The target is Immunity protein 50.

Target sequence: MLNLDFFGNNFFLKKIYPEGIYNSIFIKDIMISLNGNSEFSFFIKQEPLFPVKKWGKWEEDFNALWVKTSSNVRFKGVLISNPDRLGFNKLDIYVEDFCQIFISQKENSHVNLSLFKNDRFIIQNVIPIFI

Starting binder sequence: SEARARLLSFLSQVKAADSDSLVDTSREFFRAKKKGKLGNDSDLMLEVLREMYKKAVAYEKTDPENADYQKMYSANAKLFIEKVEAQQEAERNQ

Predicted starting complex, target first:
């Protein structure tokens, strides 16, 4: 289950998914900048409980939400393992001594973004799409 | 073919559309795409999608009443443009 508390500006997603996000998250884009804006985006392929009416009907007009996030902060660390293996299937977020965003395909490939404890990726857009 | 005629009709409608008409036309375009009614002419498909994207982005800025619809349809057009362009590139590299 995706933990929305690790994202800034999370109120809208919490409102439309009051029971949480428990379906698969699919990573769309990751762009890391050491001295500037970093961005990452993902698709949520779960029907929202309280969608915006203007989005139309689930599975007729949209079947995912594209969430775009950004951060201006310097990372504590970035680790990328086996990037040639395609298809990041899992997004895990750990908070211990610092915030870690762990993006993995289960076995051999992952991206780990380590942020300082109070730094967050901020949700910038939530856009209904049909994929 | 019927699919090509539909794409040409959509292109004409998109080029002529005001903001309200573009919302309706975009909805019908993506519904026809889902039903498989638009065929395989990727160059004509891109011509429709690029015009739709350009106008939707513009109307998002100038028509507050439709801005959310235009943002939705410009985002969907961009994603589909990316898919079609990637497929064309893959075909050229085989």
């Amino acid at each position: 289950m995706l933990n929305l508390d690790f994202f800034g500006n999370n109120f809208f997603l919490k409102k439309i998914y009051p029971e949480g996000i428990y379906n698969s998250i699919f990573i769309k884009d990751i762009m890391i900048s050491l001295n500037g804006n970093s961005e990452f985006s993902f698709f949520i392929k779960q029907e929202p409980l309280f969608p915006v009416k203007k989005w139309g009907k689930w599975e007729e007009d949209f079947n995912a939400l594209w969430v775009k996030t950004s951060s201006n902060v310097r990372f504590k660390g970035v680790l990328i393992s086996n990037p040639d293996r395609l298809g990041f299937n899992k997004l895990d977020i750990y908070v211990e001594d610092f915030c870690q965003i762990f993006i993995s395909q289960k076995e051999n490939s992952h991206v780990n973004l380590s942020l300082f404890k109070n730094d967050r990726f901020i949700i910038q857009n939530v856009i209904p799409i049909f994929i | 073919s019927e699919a090509r005629a539909r794409l040409l009709s959509f292109l004409s409608q998109v080029k002529a559309a005001d903001s309200d008409s573009l919302v309706d036309t975009s909805r019908e375009f993506f519904r026809a795409k889902k039903k498989g009614k638009l065929g395989n002419d990727s160059d004509l498909m891109l011509e429709v999608l690029r015009e739709m994207y350009k106008k939707a982005v513009a109307y998002e800025k100038t028509d507050p009443e439709n801005a959310d619809y235009q943002k939705m349809y410009s985002a969907n057009a961009k994603l589909f443009i990316e898919k079609v362009e990637a497929q064309q590139e893959a075909e050229r590299n085989q």

Every structure and every change in binding described here is a computed prediction, and none has been measured.

## Mutant 1

Relative to the starting binder, would K to V at position 34 with K to W at position 83 be expected to raise or lower binding? Lower it, most likely. Binder K34, on helix 2, hydrogen-bonds to the backbone of target E59 and rests against target F130, while binder K83 has no steady partner. The mutant cannot be placed reliably. Valine's inability to make that bond may matter, but either mutation could be responsible.

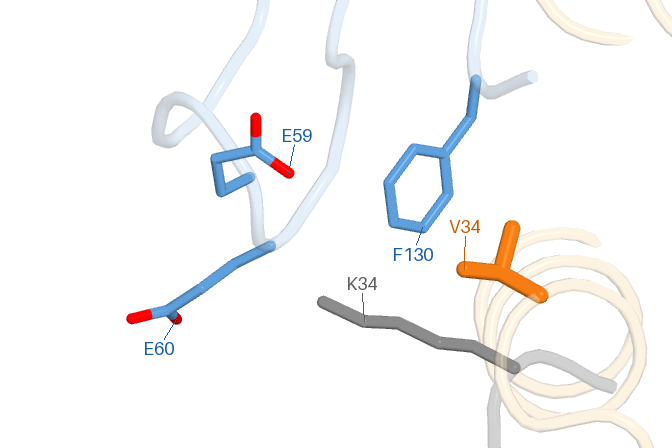
K to V at position 34, with the old side chain gray, the new one orange, and target E59, E60 and F130 blue. Dashes in these pictures mark polar contacts in a single prediction; a bond that most other predictions lack is treated as absent in the text.

## Mutant 2

Is a mutant with R to H at position 31 and N to F at position 76 predicted to bind less well than the running best? Yes, far less well. Binder R31 forms salt bridges with target E60 and D61. Binder N76, on helix 4, hydrogen-bonds to the backbone of target P128 and F130 and lies against I129. No dependable complex emerges, perhaps because histidine is mostly uncharged and phenylalanine lacks asparagine's amide.

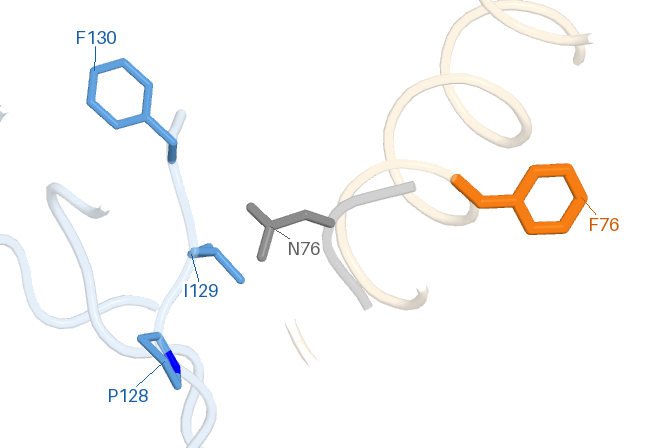
N to F at position 76, overlaid on the earlier pose beside target P128, I129 and F130.

## Mutant 3

If K to R at position 71 were the only difference, would predicted binding remain the same? Yes, roughly. The lysine leans on target I127, whereas the arginine only grazes target N125, so the original contact seems dispensable.

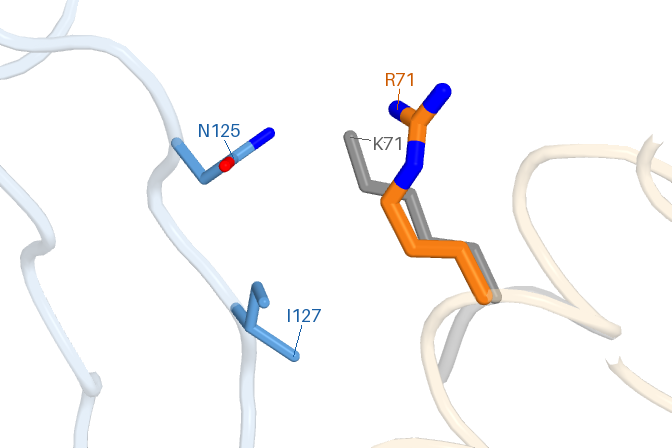
K to R at position 71, near target N125 and I127.

## Mutant 4

Would ordering M to I at position 45 with S to A at position 74 give you a better binder? No, the prediction is a roughly equivalent one. Neither position keeps steady contact with the target, before or after. Elsewhere, binder K71 gains a hydrogen bond to target N125, and binder R31 loses its salt bridge to target E60. Neither mutation is kept.

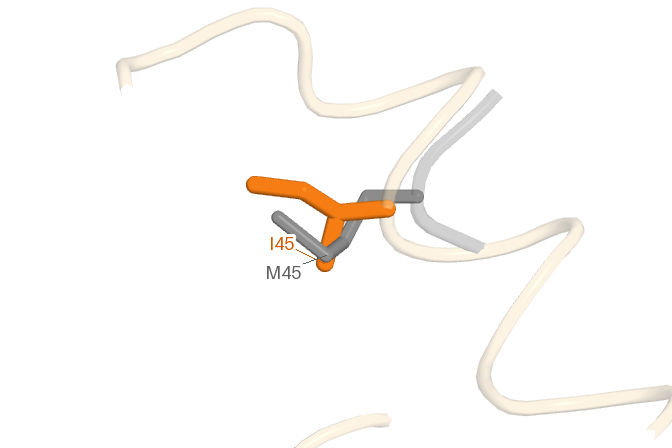
M to I at position 45, with no target residue near enough to draw.

## Mutant 5

Would M to V at position 72 be expected to raise or lower binding? Lower it sharply. Binder M72 reaches from helix 4 to target W55 and P128. The shorter, branched valine probably cannot span that distance, and the mutant finds no convincing placement.

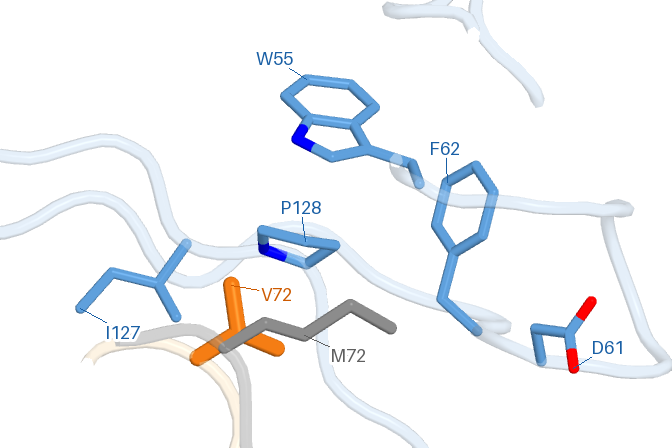
M to V at position 72, facing target W55, D61 and P128.

## Mutant 6

Is a mutant with K to R at position 34 and A to M at position 75 predicted to bind less well? No, about as well. Binder R34 stays against target F130, with the backbone hydrogen bond moving from target E59 to E60. Binder M75 keeps alanine's contact with target I127 and reaches target W66 and K68, while binder R31 loses target E60. The extra contact brings no clear gain, so the starting binder remains the running best.

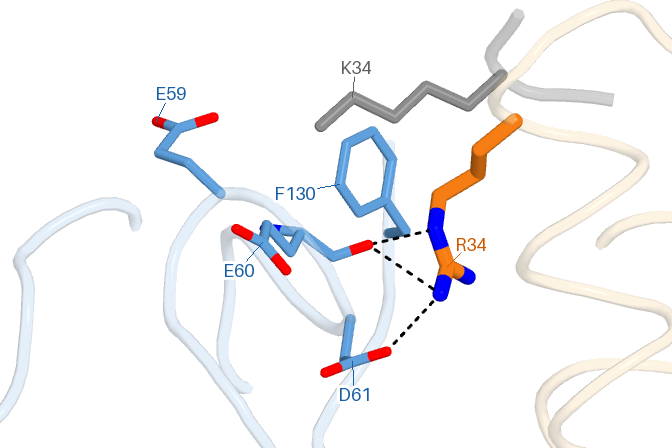
K to R at position 34, beside target E59, E60 and F130.

## Mutant 7

If M to R at position 72 were the only difference, would predicted binding remain the same? No, it would increase. Methionine simply lies against target W55 and P128. Arginine still touches P128 and also hydrogen-bonds to the backbone of target W55 and D61. Its long stem and hydrogen-donating tip appear to suit this site, outweighing the loss of binder R31's salt bridge to target E60. This mutant becomes the running best.

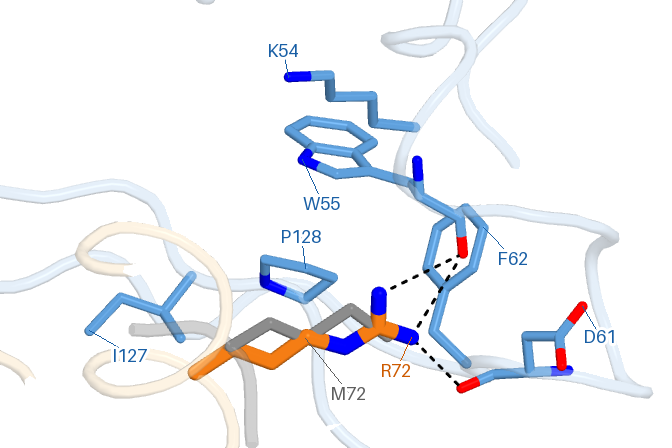
M to R at position 72, among target W55, D61 and P128.

## Mutant 8

Would ordering N to V at position 76 give you a better binder than you now have? No, a far worse one is predicted. Valine is close to asparagine in size but cannot replace its hydrogen bonds to the backbone of target P128 and F130. This mutation alone leaves the binding arrangement uncertain, suggesting that those bonds anchor the binder.

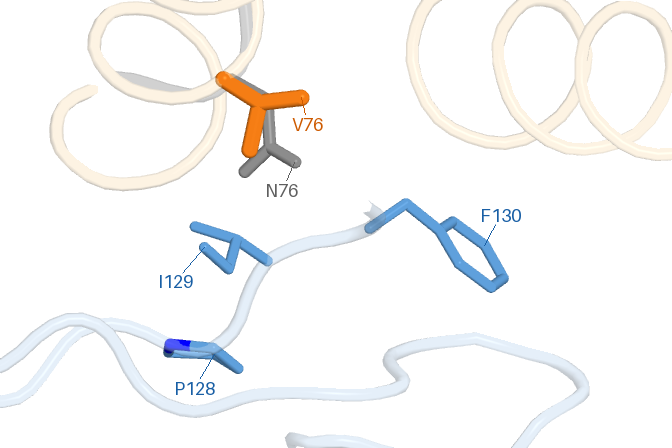
N to V at position 76, superimposed on the earlier pose with target P128, I129 and F130.

## Mutant 9

Would R to F at position 31 with N to H at position 76 be expected to raise or lower binding? Lower it greatly. Phenylalanine cannot keep binder R31's salt bridge to target D61. Histidine can hydrogen-bond, but its ring may not meet the target backbone as asparagine does. No trustworthy structure results, and the two effects cannot be separated.

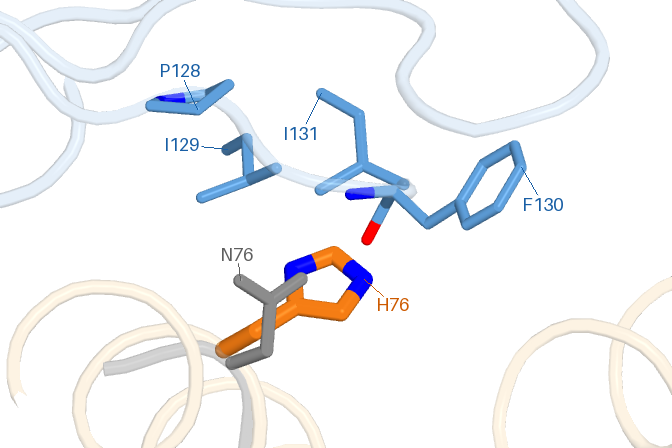
N to H at position 76, overlaid on the earlier pose along target P128 to I131.

## Mutant 10

Is a mutant with N to M at position 76 and E to W at position 82 predicted to bind less well? Yes, by a wide margin. It removes both the amide that holds the target backbone and the charge that pairs binder E82 with target K28. Either loss could explain why it has no well-defined position on the target.

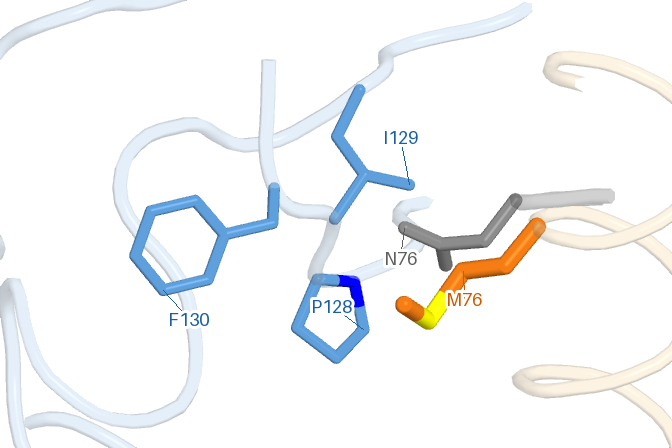
N to M at position 76, next to target P128, I129 and F130.

## Mutant 11

If F to L at position 30 and S to A at position 74 were the only differences, would predicted binding remain the same? No, it would rise. Binder residue 30 only brushes target F130 in either form, and residue 74 still has no steady partner. Binder K34 gains a hydrogen bond to the backbone of target I131, but the mutated residues' own contacts do not explain the improvement. Both mutations join R72 in the running best.

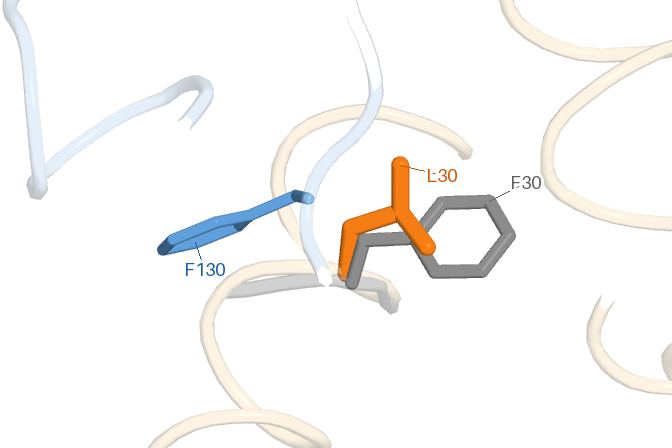
F to L at position 30, near target F130.

## Mutant 12

Would ordering N to Y at position 76 give you a better binder? No, expect a much worse one. Tyrosine's hydroxyl sits beyond a bulky ring, probably too far out to reproduce asparagine's bonds to target P128 and F130. The mutant's placement is too uncertain to confirm this.

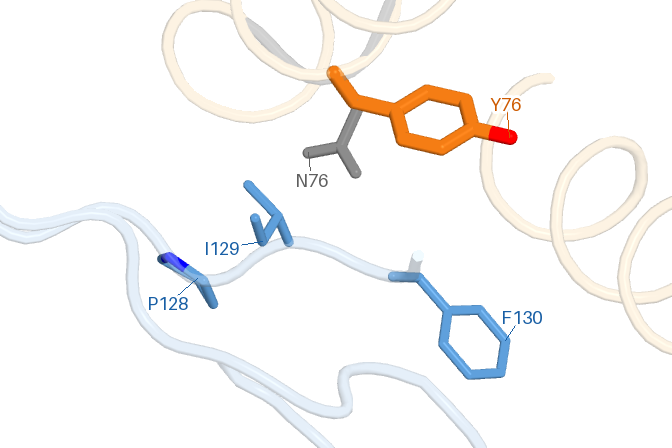
N to Y at position 76, laid over the earlier pose with target P128, I129 and F130.

## Mutant 13

Would R to E at position 72 be expected to raise or lower binding? Lower it substantially. Arginine donates hydrogen bonds to the backbone of target W55 and D61, which glutamate cannot do. The binder adopts a different pose, where E72 forms a salt bridge with target K28 and touches target F43, W66 and I129. These new contacts apparently do not compensate for leaving the original site.

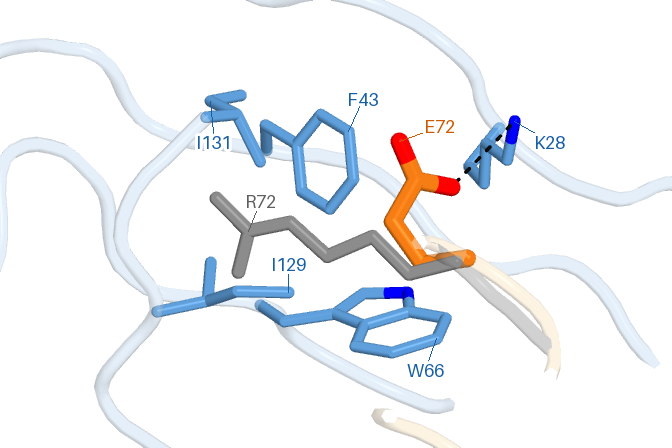
R to E at position 72, with the old binder laid onto the new pose near target K28, F43, W66 and I129.

## Mutant 14

Is a mutant with R to D at position 72 and F to I at position 80 predicted to bind less well? Yes, much less well. Binder D72 touches target I127 and P128 but makes none of arginine's backbone bonds, and its charge may be unwelcome near target D61. Binder I80 also loses phenylalanine's faint contact with target F130 and I131, so both mutations may contribute.

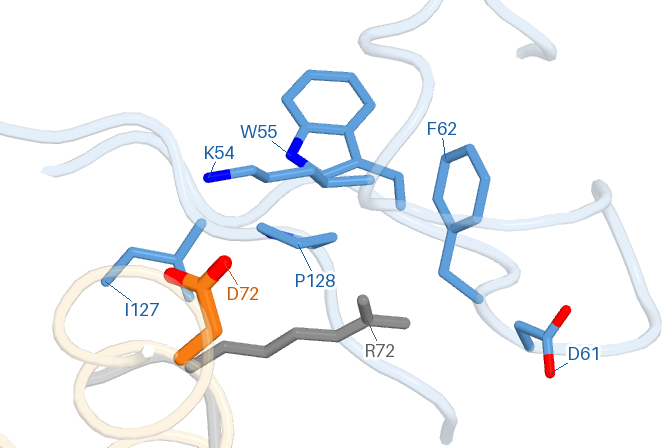
R to D at position 72, amid target W55, D61, I127 and P128.

## Mutant 15

If R to F at position 72 were the only difference, would predicted binding remain the same? No, it would fall steeply. A ring might seem a natural partner for target W55 and P128, but it lacks the flexibility of methionine or arginine, as well as arginine's hydrogen bonds. That may be why no credible complex forms.

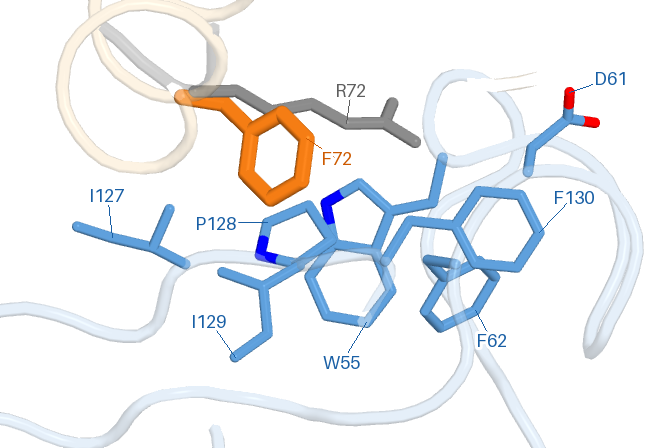
R to F at position 72, superimposed on the earlier pose near target W55, D61 and P128.

## Mutant 16

Would ordering F to L at position 80 give you a better binder? Yes, a better one is predicted. Phenylalanine only skims target F130 and I131, whereas leucine settles against I131. Elsewhere, binder R27 gains a salt bridge with target D61, and binder R72 adds a hydrogen bond to the backbone of target K54. The smaller hydrophobic side chain may let the binder sit more snugly. L80 is carried forward.

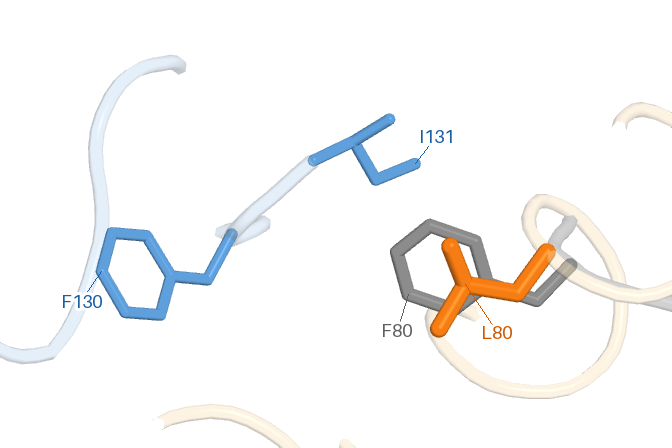
F to L at position 80, beside target F130 and I131.

## Mutant 17

Would R to F at position 72 with L to S at position 80 be expected to raise or lower binding? Lower it severely. Phenylalanine forfeits the bonds to target K54, W55 and D61, and small, polar serine is a poor substitute against target I131. The mutant has no reliable placement. F72 was already damaging alone, so serine's share is unknown.

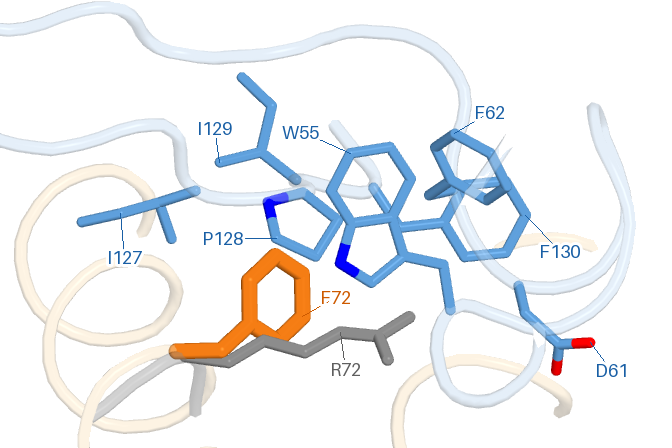
R to F at position 72, overlaid on the earlier pose beside target W55, D61 and P128.

## Mutant 18

Is a mutant with L to Y at position 30 predicted to bind less well than the running best? Yes, less well. Tyrosine makes fuller contact with target F130 than leucine does, and binder N76 now leans on F130 too. However, N76 loses its hydrogen bond to target P128, and binder R72 loses its bond to target K54. The larger ring may nudge these anchors out of line.

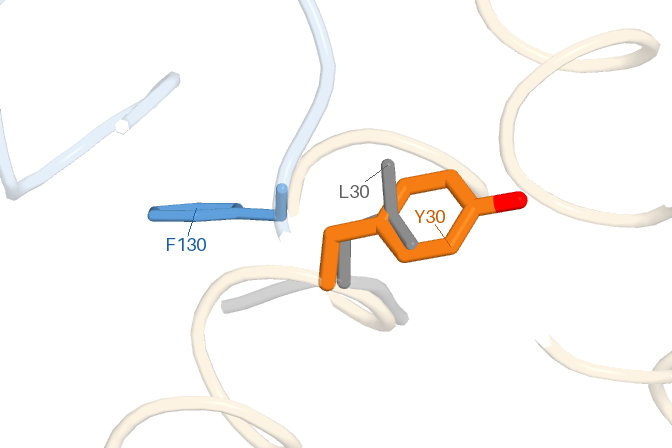
L to Y at position 30, next to target F130.

## What the predictions favor

The best design overall is mutant 16, which has a confidently modelled interface and is predicted to bind far better than the start. It carries F to L at position 30, M to R at position 72, S to A at position 74 and F to L at position 80.

Final binder sequence: SEARARLLSFLSQVKAADSDSLVDTSREFLRAKKKGKLGNDSDLMLEVLREMYKKAVAYEKTDPENADYQKRYAANAKLLIEKVEAQQEAERNQ

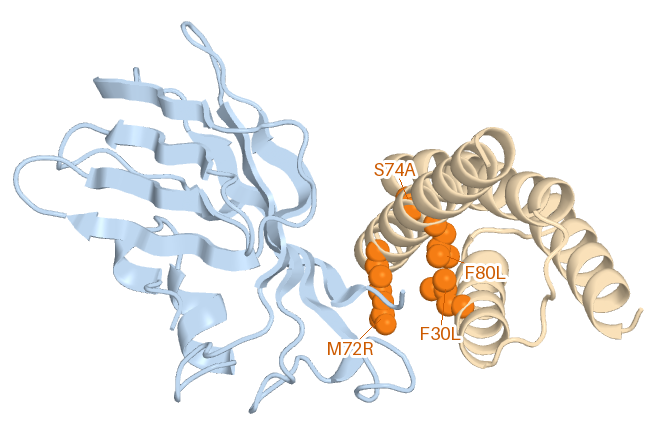
The final complex, with the target pale blue, the binder pale orange, and side chains that differ from the start as orange spheres.

Above all, the predictions favor side chains on helix 4 that hydrogen-bond to the target's backbone. Binder position 72 does best with arginine, which bonds to target K54, W55 and D61 while lying against W55 and P128. Position 76 calls for asparagine, bonded to target P128 and F130; every mutant lacking it fares far worse.

Hydrophobic contacts surround these anchors. Binder L80 meets target I131, binder A75 meets target W66 and I127, and binder L79 nestles among target K28, F43, W66, I129 and I131. Binder Y69 and K34 rest against target K54 and F130, respectively. Complementary charges pair binder R27 and R31 with target D61, and binder E82 with target K28. Of these supporting positions, only 80 is tested alone, and there leucine beats phenylalanine.

The predictions argue against replacing N76, against short, acidic or aromatic side chains at position 72, and against tyrosine at position 30, where added contact comes with the loss of backbone hydrogen bonds.